How does a small protein grip a surface where opposite charges sit side by side, with greasy side chains close at hand? The target here, a DUF3630 domain-containing protein from Alteromonadaceae, poses that problem across a patch of loops and strands. Covering nonpolar groups releases water favorably, but stripping water from a charge is costly unless a partner takes its place.

The target sequence: MQQLTLTTIARNWVCEPNVIRWTGTMPATQQQAVGLCHNIAKVLNARQGESDWGADRLQVRLSADDFEVVLNVEWLCEAVWLEPVGASSALLSKSQMIQNVHQRLLQVLEEADL

The starting design, a 76-residue minibinder: NDEERRRAVEKVRKLYGGPPGTNYGNFSKEELKELIEALSELEKIIDKIISENDPRLQMQAKAVRNLKSQFEEQLQ

Predicted structure:
Amino acid sequence: MQQLTLTTIARNWVCEPNVIRWTGTMPATQQQAVGLCHNIAKVLNARQGESDWGADRLQVRLSADDFEVVLNVEWLCEAVWLEPVGASSALLSKSQMIQNVHQRLLQVLEEADL
Amino acid sequence: NDEERRRAVEKVRKLYGGPPGTNYGNFSKEELKELIEALSELEKIIDKIISENDPRLQMQAKAVRNLKSQFEEQLQ
Repeated sequence: MQQLTLTTIARNWVCEPNVIRWTGTMPATQQQAVGLCHNIAKVLNARQGESDWGADRLQVRLSADDFEVVLNVEWLCEAVWLEPVGASSALLSKSQMIQNVHQRLLQVLEEADL
Repeated sequence: NDEERRRAVEKVRKLYGGPPGTNYGNFSKEELKELIEALSELEKIIDKIISENDPRLQMQAKAVRNLKSQFEEQLQ
């Protein structure tokens, strides 16, 4: 009850041309940020890479067959977003990866029968 | 005064430069001084409105302090 459901996580995004931006609540603690990252990876059915802690943000790579993104949590600017990065395949553009992630989010919402 | 805070955040973001996900670069001494000054202004604004019951502002304040310390060290 105190954790965000996977359906709630799936609905809290705005798809922009270069990023997918989180519209939900900013995690208040490092532990909440780690939990959010784990749940986002589950929603996207993605492999979660190592957490990279900087001075002002947490960055986690999320990988699947049809996208590779970095999930960023930045407290300075109160922002969470997914940003496409180079894939192992030269055939995937960053725009296509954004659309693949967005399609995955929509699919999760459709399956959850809101 | 949340609007004052948001404007201060935007000032820091413009000086910081780069797209989202940009790593900290090599800033000139003049750029570091501008960044430290902007972060100090943001810190003062946060301190006026922060409470023990606002953990998101506490995390933002921590990020400001960490970045200031990092940039001050680079000035040495």

The binder's first helix lies against target Cys77 and Glu78, and the following loop reaches target Asp56 and Trp81. Its third helix covers target Ala28, Ala55, Asp56, Trp75 and Leu76. All the structures here are modelled, and every effect on binding comes from a calculation rather than a measurement. Each design mutates the template, meaning the best binder so far.

What happens with Tyr16Arg/Gln70Leu/Glu72Gln? Tyr16, in the first helix, hydrogen-bonds to target Asp56. In the third helix, Gln70 grazes target Ala55, and Glu72 has no lasting contact.

Result: Predicted affinity increases, and this design becomes the template. Arg16 forms salt bridges with target Asp56 and Glu74 and rests on Leu76, despite the nearby positive charge of target Arg57. Binder Tyr24 gains a hydrogen bond to the backbone of target Ala55. Pairing with the carboxylates is the likeliest benefit, though the three mutations are not separated here.

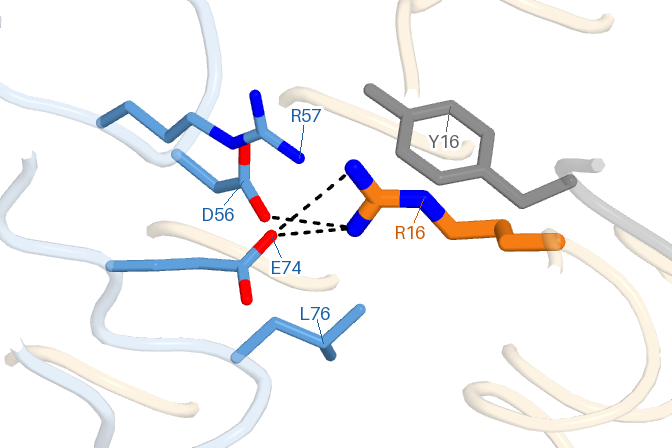
Tyr16Arg, with the old side chain in gray, the new one in orange, and target Asp56, Arg57, Glu74 and Leu76 in blue. The close-ups each come from a single predicted structure, whose polar contacts are dashed; the discussion ignores those that don't recur across predictions.

What does Thr22Ala do? This loop threonine only brushes target Arg57.

Result: The mutation is predicted to improve binding and is kept. The backbone of Ala22 hydrogen-bonds to target Arg57, binder Pro19 settles onto target Cys77 and Trp81, and binder Tyr24 meets target Gly54. Losing a branched side chain may let the loop lie closer.

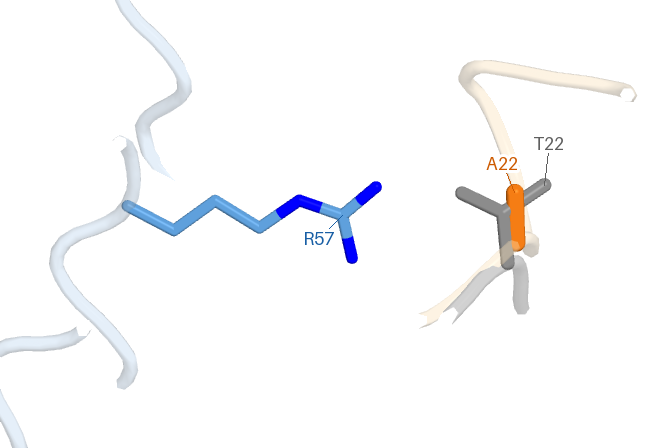
Thr22Ala beside target Arg57.

How does Arg16His/Tyr24Trp fare? Arg16 pairs with target Asp56 and Glu74. Tyr24, in the loop, lies against target Gly54 and Ala55, hydrogen-bonding to the Asp56 side chain and to the target backbone from Ala55 to Arg57.

Result: Predicted affinity is much lower, so the template stands. His16 hardly reaches target Arg57 and Glu74, while Trp24 touches target Asp56 without the tyrosine's hydrogen bonds. Histidine is short and mostly neutral, and tryptophan lacks a hydroxyl, so either could be responsible.

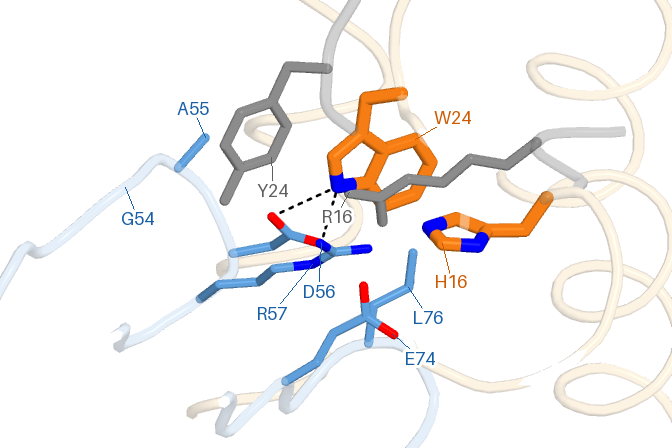
Arg16His and Tyr24Trp with target Gly54, Ala55, Asp56, Arg57, Glu74 and Leu76.

What follows from Lys14Ala/Asn26Gly? Neither Lys14 in the first helix nor Asn26 in the loop keeps contact with the target.

Result: Predicted affinity is higher, and both mutations join the template. The new residues also stay clear of the target. Binder Tyr24 gains a hydrogen bond to target Arg57 as Ala22 loses its own, and contacts from binder Val12 to target Leu76 and binder Tyr24 to target Gly54 lapse. Alanine suits helices and glycine eases turns, so the benefit may be conformational; the contacts alone do not explain it.

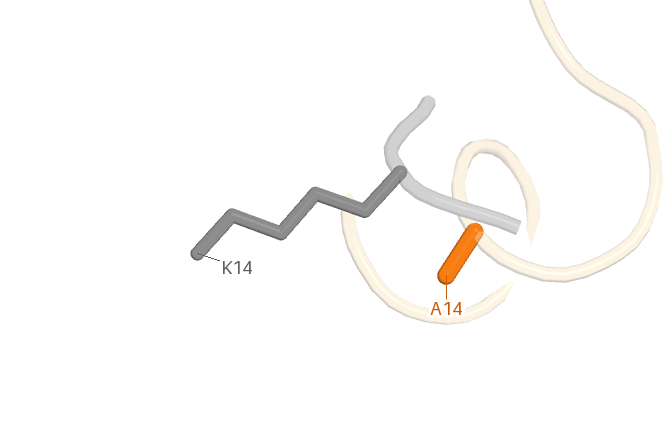
Lys14Ala, with no target residue near enough to draw.

And Gly18Pro? This loop glycine makes only glancing contact with target Cys77.

Result: Predicted affinity decreases, and glycine stays. Pro18 has no stable target contact. Binder Pro19 leaves target Cys77, and binder Pro20 shifts from target Trp81 to Glu83. Proline's restricted backbone probably reshapes the loop, at a cost that new contacts elsewhere do not repay.

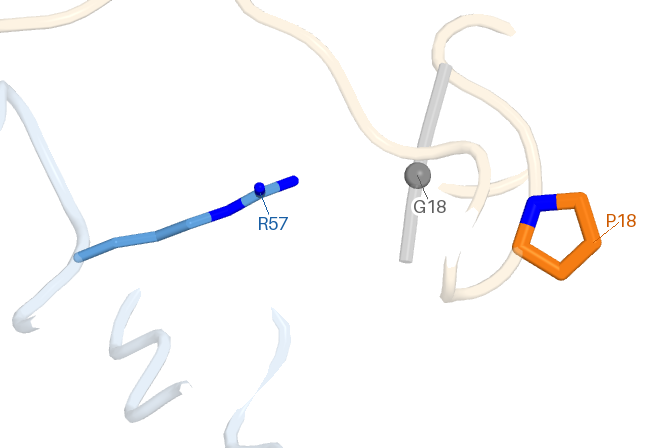
Gly18Pro shown with target Arg57.

What comes of reversing a charge with Arg6Glu? Arg6 sits in the first helix without a steady partner on the target.

Result: The mutation is predicted to impair binding severely and is dropped. Glu6 finds no partner either, yet binder Arg16 loses its salt bridge to target Asp56, and binder Pro19 lifts off target Cys77 and Trp81. Any effect seems indirect, and nothing in the contacts at position 6 accounts for it.

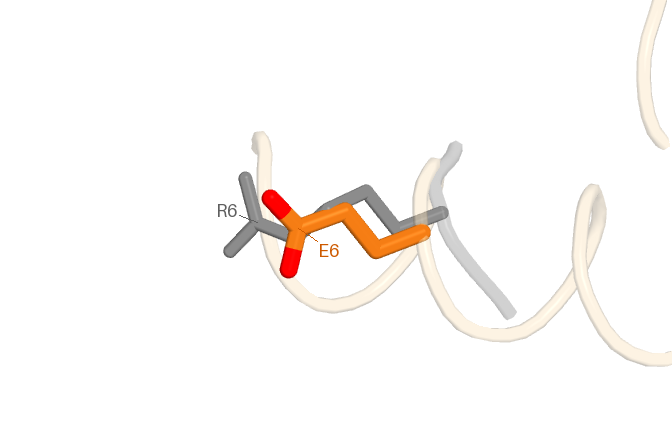
Arg6Glu, with no target residue within drawing range.

How does the site respond to Arg16Gln? A neutral amide replaces the group that bridges target Asp56 and Glu74 next to target Arg57.

Result: Predicted affinity decreases sharply, and the template keeps arginine. Gln16 merely skims target Leu76. The salt bridges disappear, along with binder Pro19's contacts with target Cys77 and Trp81 and binder Tyr24's hydrogen bond to target Asp56. Attraction to the two acids apparently outweighs any repulsion from target Arg57.

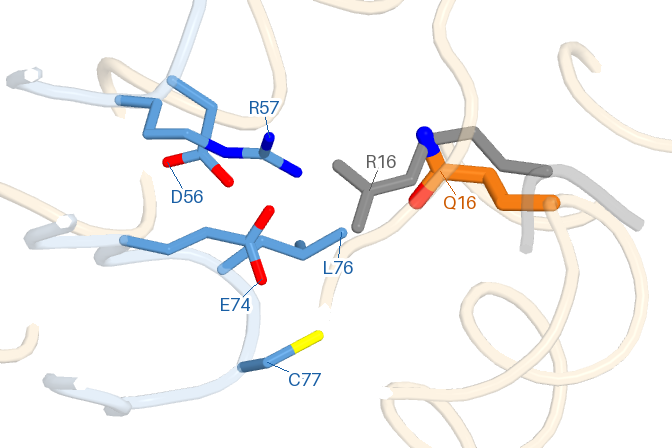
Arg16Gln among target Asp56, Arg57, Glu74, Leu76 and Cys77.

What about Arg56Phe/Met59Val, in the third helix? Binder Arg56 leans on target Ala28, and Met59 on target Trp75.

Result: The pair is predicted to diminish binding greatly, and neither is kept. Phe56 lies against target Met26, Trp75 and Glu78 instead of Ala28. Val59 still touches target Trp75, but binder Ala63 no longer does. Valine is shorter than methionine and less suited to a helix, and the phenyl ring may shift the packing; the two effects cannot be told apart.

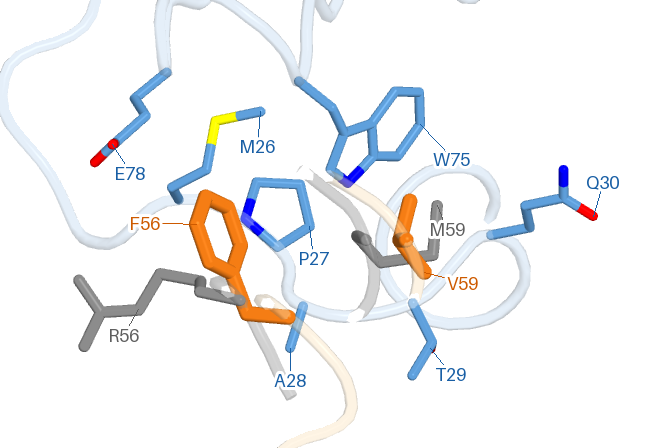
Arg56Phe and Met59Val with target Met26 through Gln30, Trp75 and Glu78.

Where does Pro19Met/Ala63Phe lead? Pro19 in the loop rests on target Cys77 and Trp81, and Ala63 in the third helix sits against target Asp56 and Trp75.

Result: Predicted affinity is far lower, leaving the template as it is. Met19 retains only target Trp81. Phe63 spreads over target Trp53, Ala55, Asp56 and Trp75, while binder Tyr24 loses its hydrogen bond to target Arg57. Touching more residues need not mean fitting better: the ring may wedge the surfaces apart, or the loop may miss proline's rigidity.

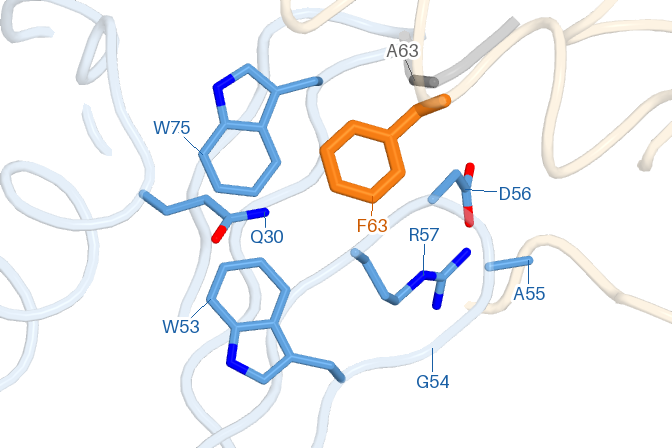
Ala63Phe amid target residues including Trp53, Ala55, Asp56 and Trp75.

What does the combination Arg6Glu/Arg13Ala give? Both lie in the first helix, where Arg6 makes no regular target contact and Arg13 lies against target Cys77.

Result: Predicted affinity is about the same, and the template is retained. Glu6 stays out of contact, and Ala13 scarcely meets target Cys77. The large penalty seen with Arg6Glu alone is absent, so that mutation's effect appears to depend on context. The contacts do not reveal why.

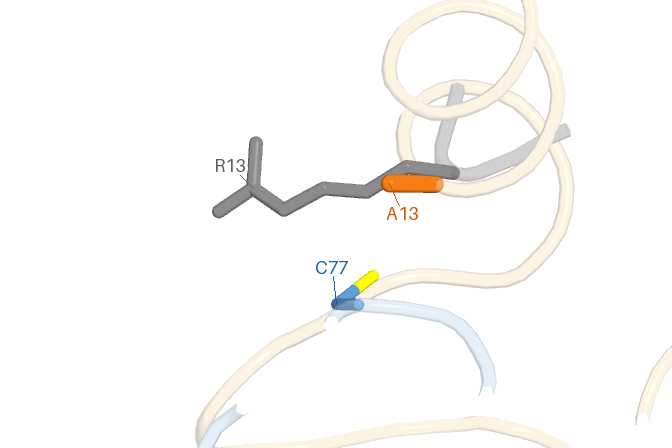
Arg13Ala next to target Cys77.

What is the effect of Asn1Gly/Arg13Ala/Gln60Lys? The terminal Asn1 has no stable target contact, Arg13 touches target Cys77, and Gln60 in the third helix hydrogen-bonds to the backbone of target Leu76.

Result: There is little change in predicted affinity, and these mutations are set aside. Gly1 stays free, and Ala13 only grazes target Cys77. Lys60 gives up the backbone bond for a salt bridge to target Glu78, while binder Arg5 loses its bridge to that same acid. The new ion pair may simply replace the old one.

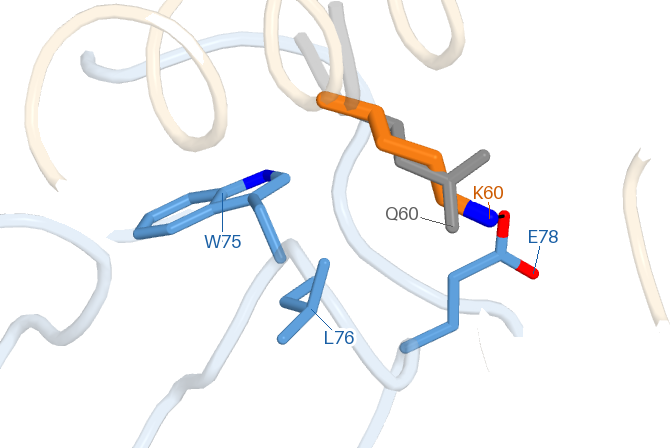
Gln60Lys with target Trp75, Leu76 and Glu78.

How does Arg16Asn compare with the template? Here a short amide replaces the arginine paired with target Asp56 and Glu74.

Result: Predicted affinity decreases steeply, so arginine remains. Asn16 holds no contact with the target. Taken with glutamine and the histidine-containing design, this suggests that the position needs both reach and positive charge.

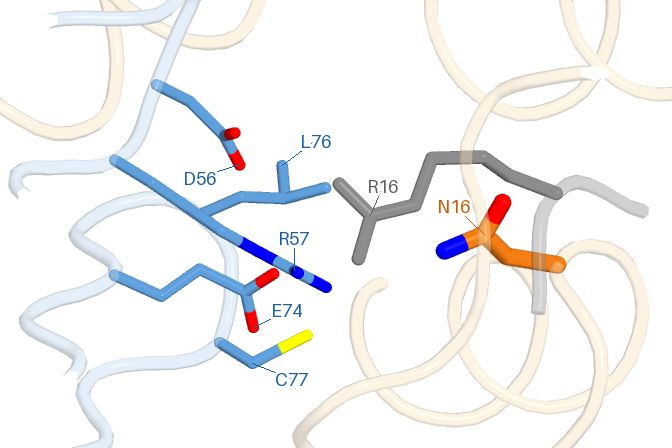
Arg16Asn with target Asp56, Arg57, Glu74, Leu76 and Cys77.

What happens in the loop with Pro19Ile/Tyr24Phe? Pro19 contacts target Cys77 and Trp81, while Tyr24 lies on target Asp56 and hydrogen-bonds to both it and target Arg57.

Result: This design is predicted to impair binding strongly and is discarded. Ile19 touches target Ala79 and Trp81. Phe24 stays against target Asp56 and Arg57 but, lacking the hydroxyl, hydrogen-bonds to neither. Covering charges without offering a polar partner is a plausible cost, although losing the proline may matter too.

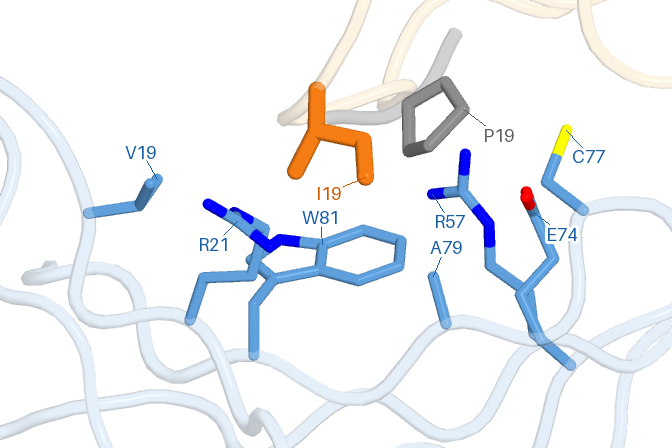
Pro19Ile among target residues including Cys77, Ala79 and Trp81.

What does Ala63Leu do on its own? The alanine's methyl group meets target Asp56 and Trp75.

Result: Predicted affinity is much lower, and alanine stays. The binder cannot be placed on the target reliably, so no new contacts can be described. Together with the design containing Ala63Phe, this tentatively suggests too little room for a large side chain.

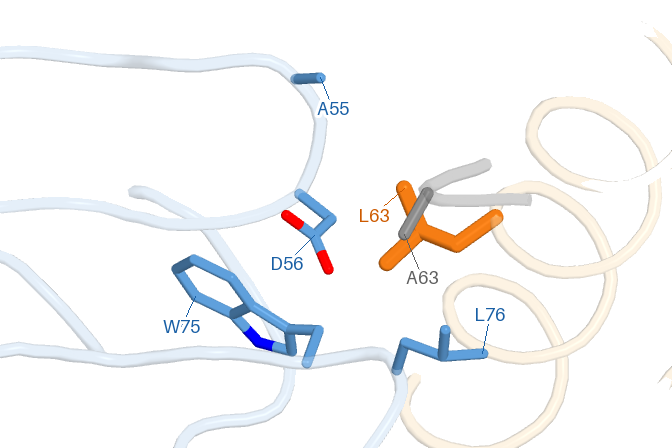
Ala63Leu with target Ala55, Asp56, Trp75 and Leu76.

And Ala22Trp? In the current template, this loop alanine lightly touches target Arg57.

Result: A large decrease in predicted affinity rules the mutation out. Trp22 only brushes target Arg57 and Glu74. Binder Tyr24 adds contacts with target Ala55 and the Asp56 backbone, but binder Pro19 loses target Cys77. As threonine also trails alanine here, the loop probably sits best with a small residue.

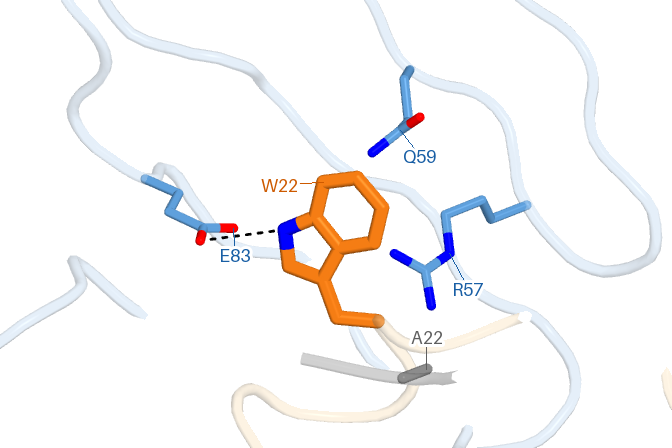
Ala22Trp near target Arg57, Gln59 and Glu83.

How does Val9Tyr turn out? Val9, in the first helix, nestles against target Cys77.

Result: The mutation is predicted to diminish binding substantially, and the template keeps valine. Tyr9 reaches both target Leu76 and Cys77, but binder Arg13 comes off target Cys77 and binder Arg56 off target Ala28. The bulkier ring may push both helices out of position.

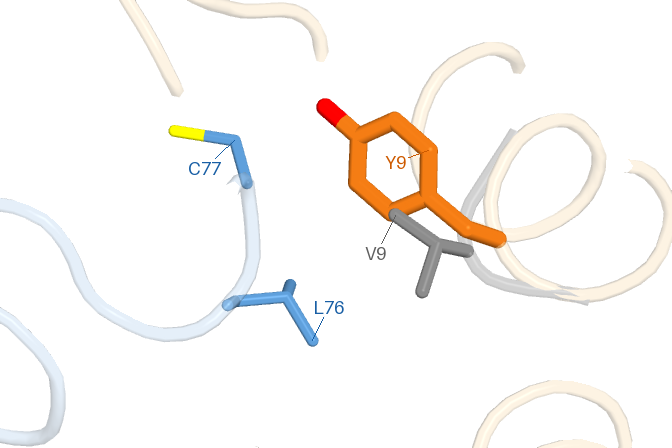
Val9Tyr beside target Leu76 and Cys77.

What comes of Asn1Gly/Lys62Gln? Asn1 has no lasting target contact, and Lys62, in the third helix, just reaches target Gln30.

Result: The pair is predicted to boost binding and becomes the template. Neither Gly1 nor Gln62 holds a contact with the target, so the contacts leave the gain unexplained, and neither mutation can be credited alone.

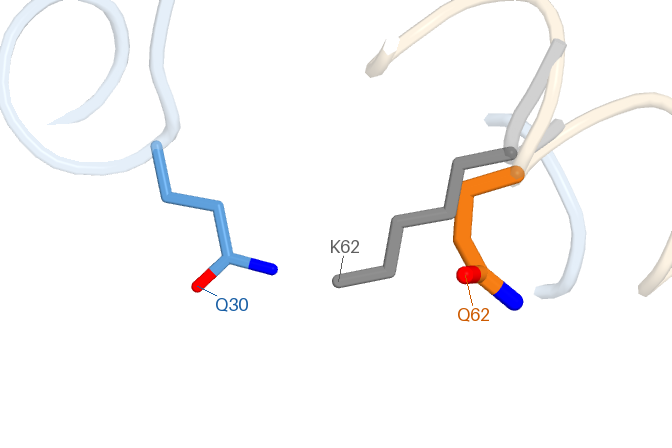
Lys62Gln shown with target Gln30.

This design is the best overall, with a predicted affinity far higher than that of the start and a confidently modelled interface. It carries Asn1Gly/Lys14Ala/Tyr16Arg/Thr22Ala/Asn26Gly/Lys62Gln/Gln70Leu/Glu72Gln.

Its sequence: GDEERRRAVEKVRALRGGPPGANYGGFSKEELKELIEALSELEKIIDKIISENDPRLQMQAQAVRNLKSLFQEQLQ

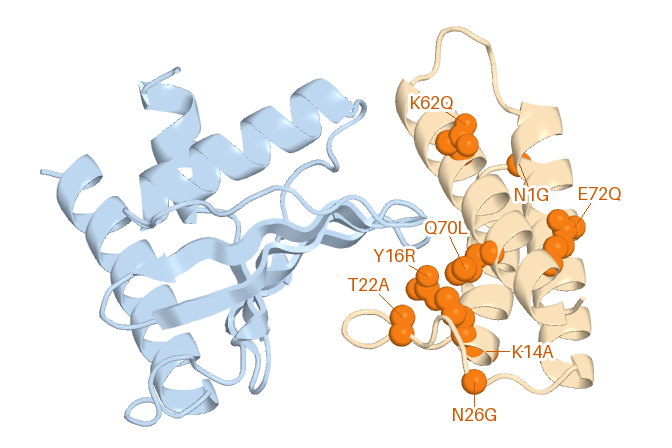
The whole final complex, with the target in pale blue, the binder in pale orange, and side chains that differ from the start as orange spheres.

What, then, does this target want from a binder? Most clearly, the predictions favor a long, positive side chain at binder position 16, where arginine spans target Asp56 and Glu74. In the binder's loop they favor glycine at 18 and a small residue at 22, with Pro19 and Pro20 lying on target Trp81. Tyrosine at 24 offers hydrogen bonds to target Asp56 and Arg57, though both it and Pro19 are replaced only alongside other mutations.

Along the helices, the favored design fits compact side chains closely: Val9 against target Cys77, and Ala63 against target Asp56 and Trp75. Binder Met59 and Leu67 give nonpolar cover to target Trp75 and Leu76, while binder Arg5 pairs with target Glu78 and binder Gln60 bonds to the backbone of target Leu76. Mutations away from the interface can move predicted affinity either way, so they need checking in context. The predictions argue against shorter, neutral residues at 16, proline at 18, and bulky side chains at 9, 22 and 63, even where the larger residue touches more of the target.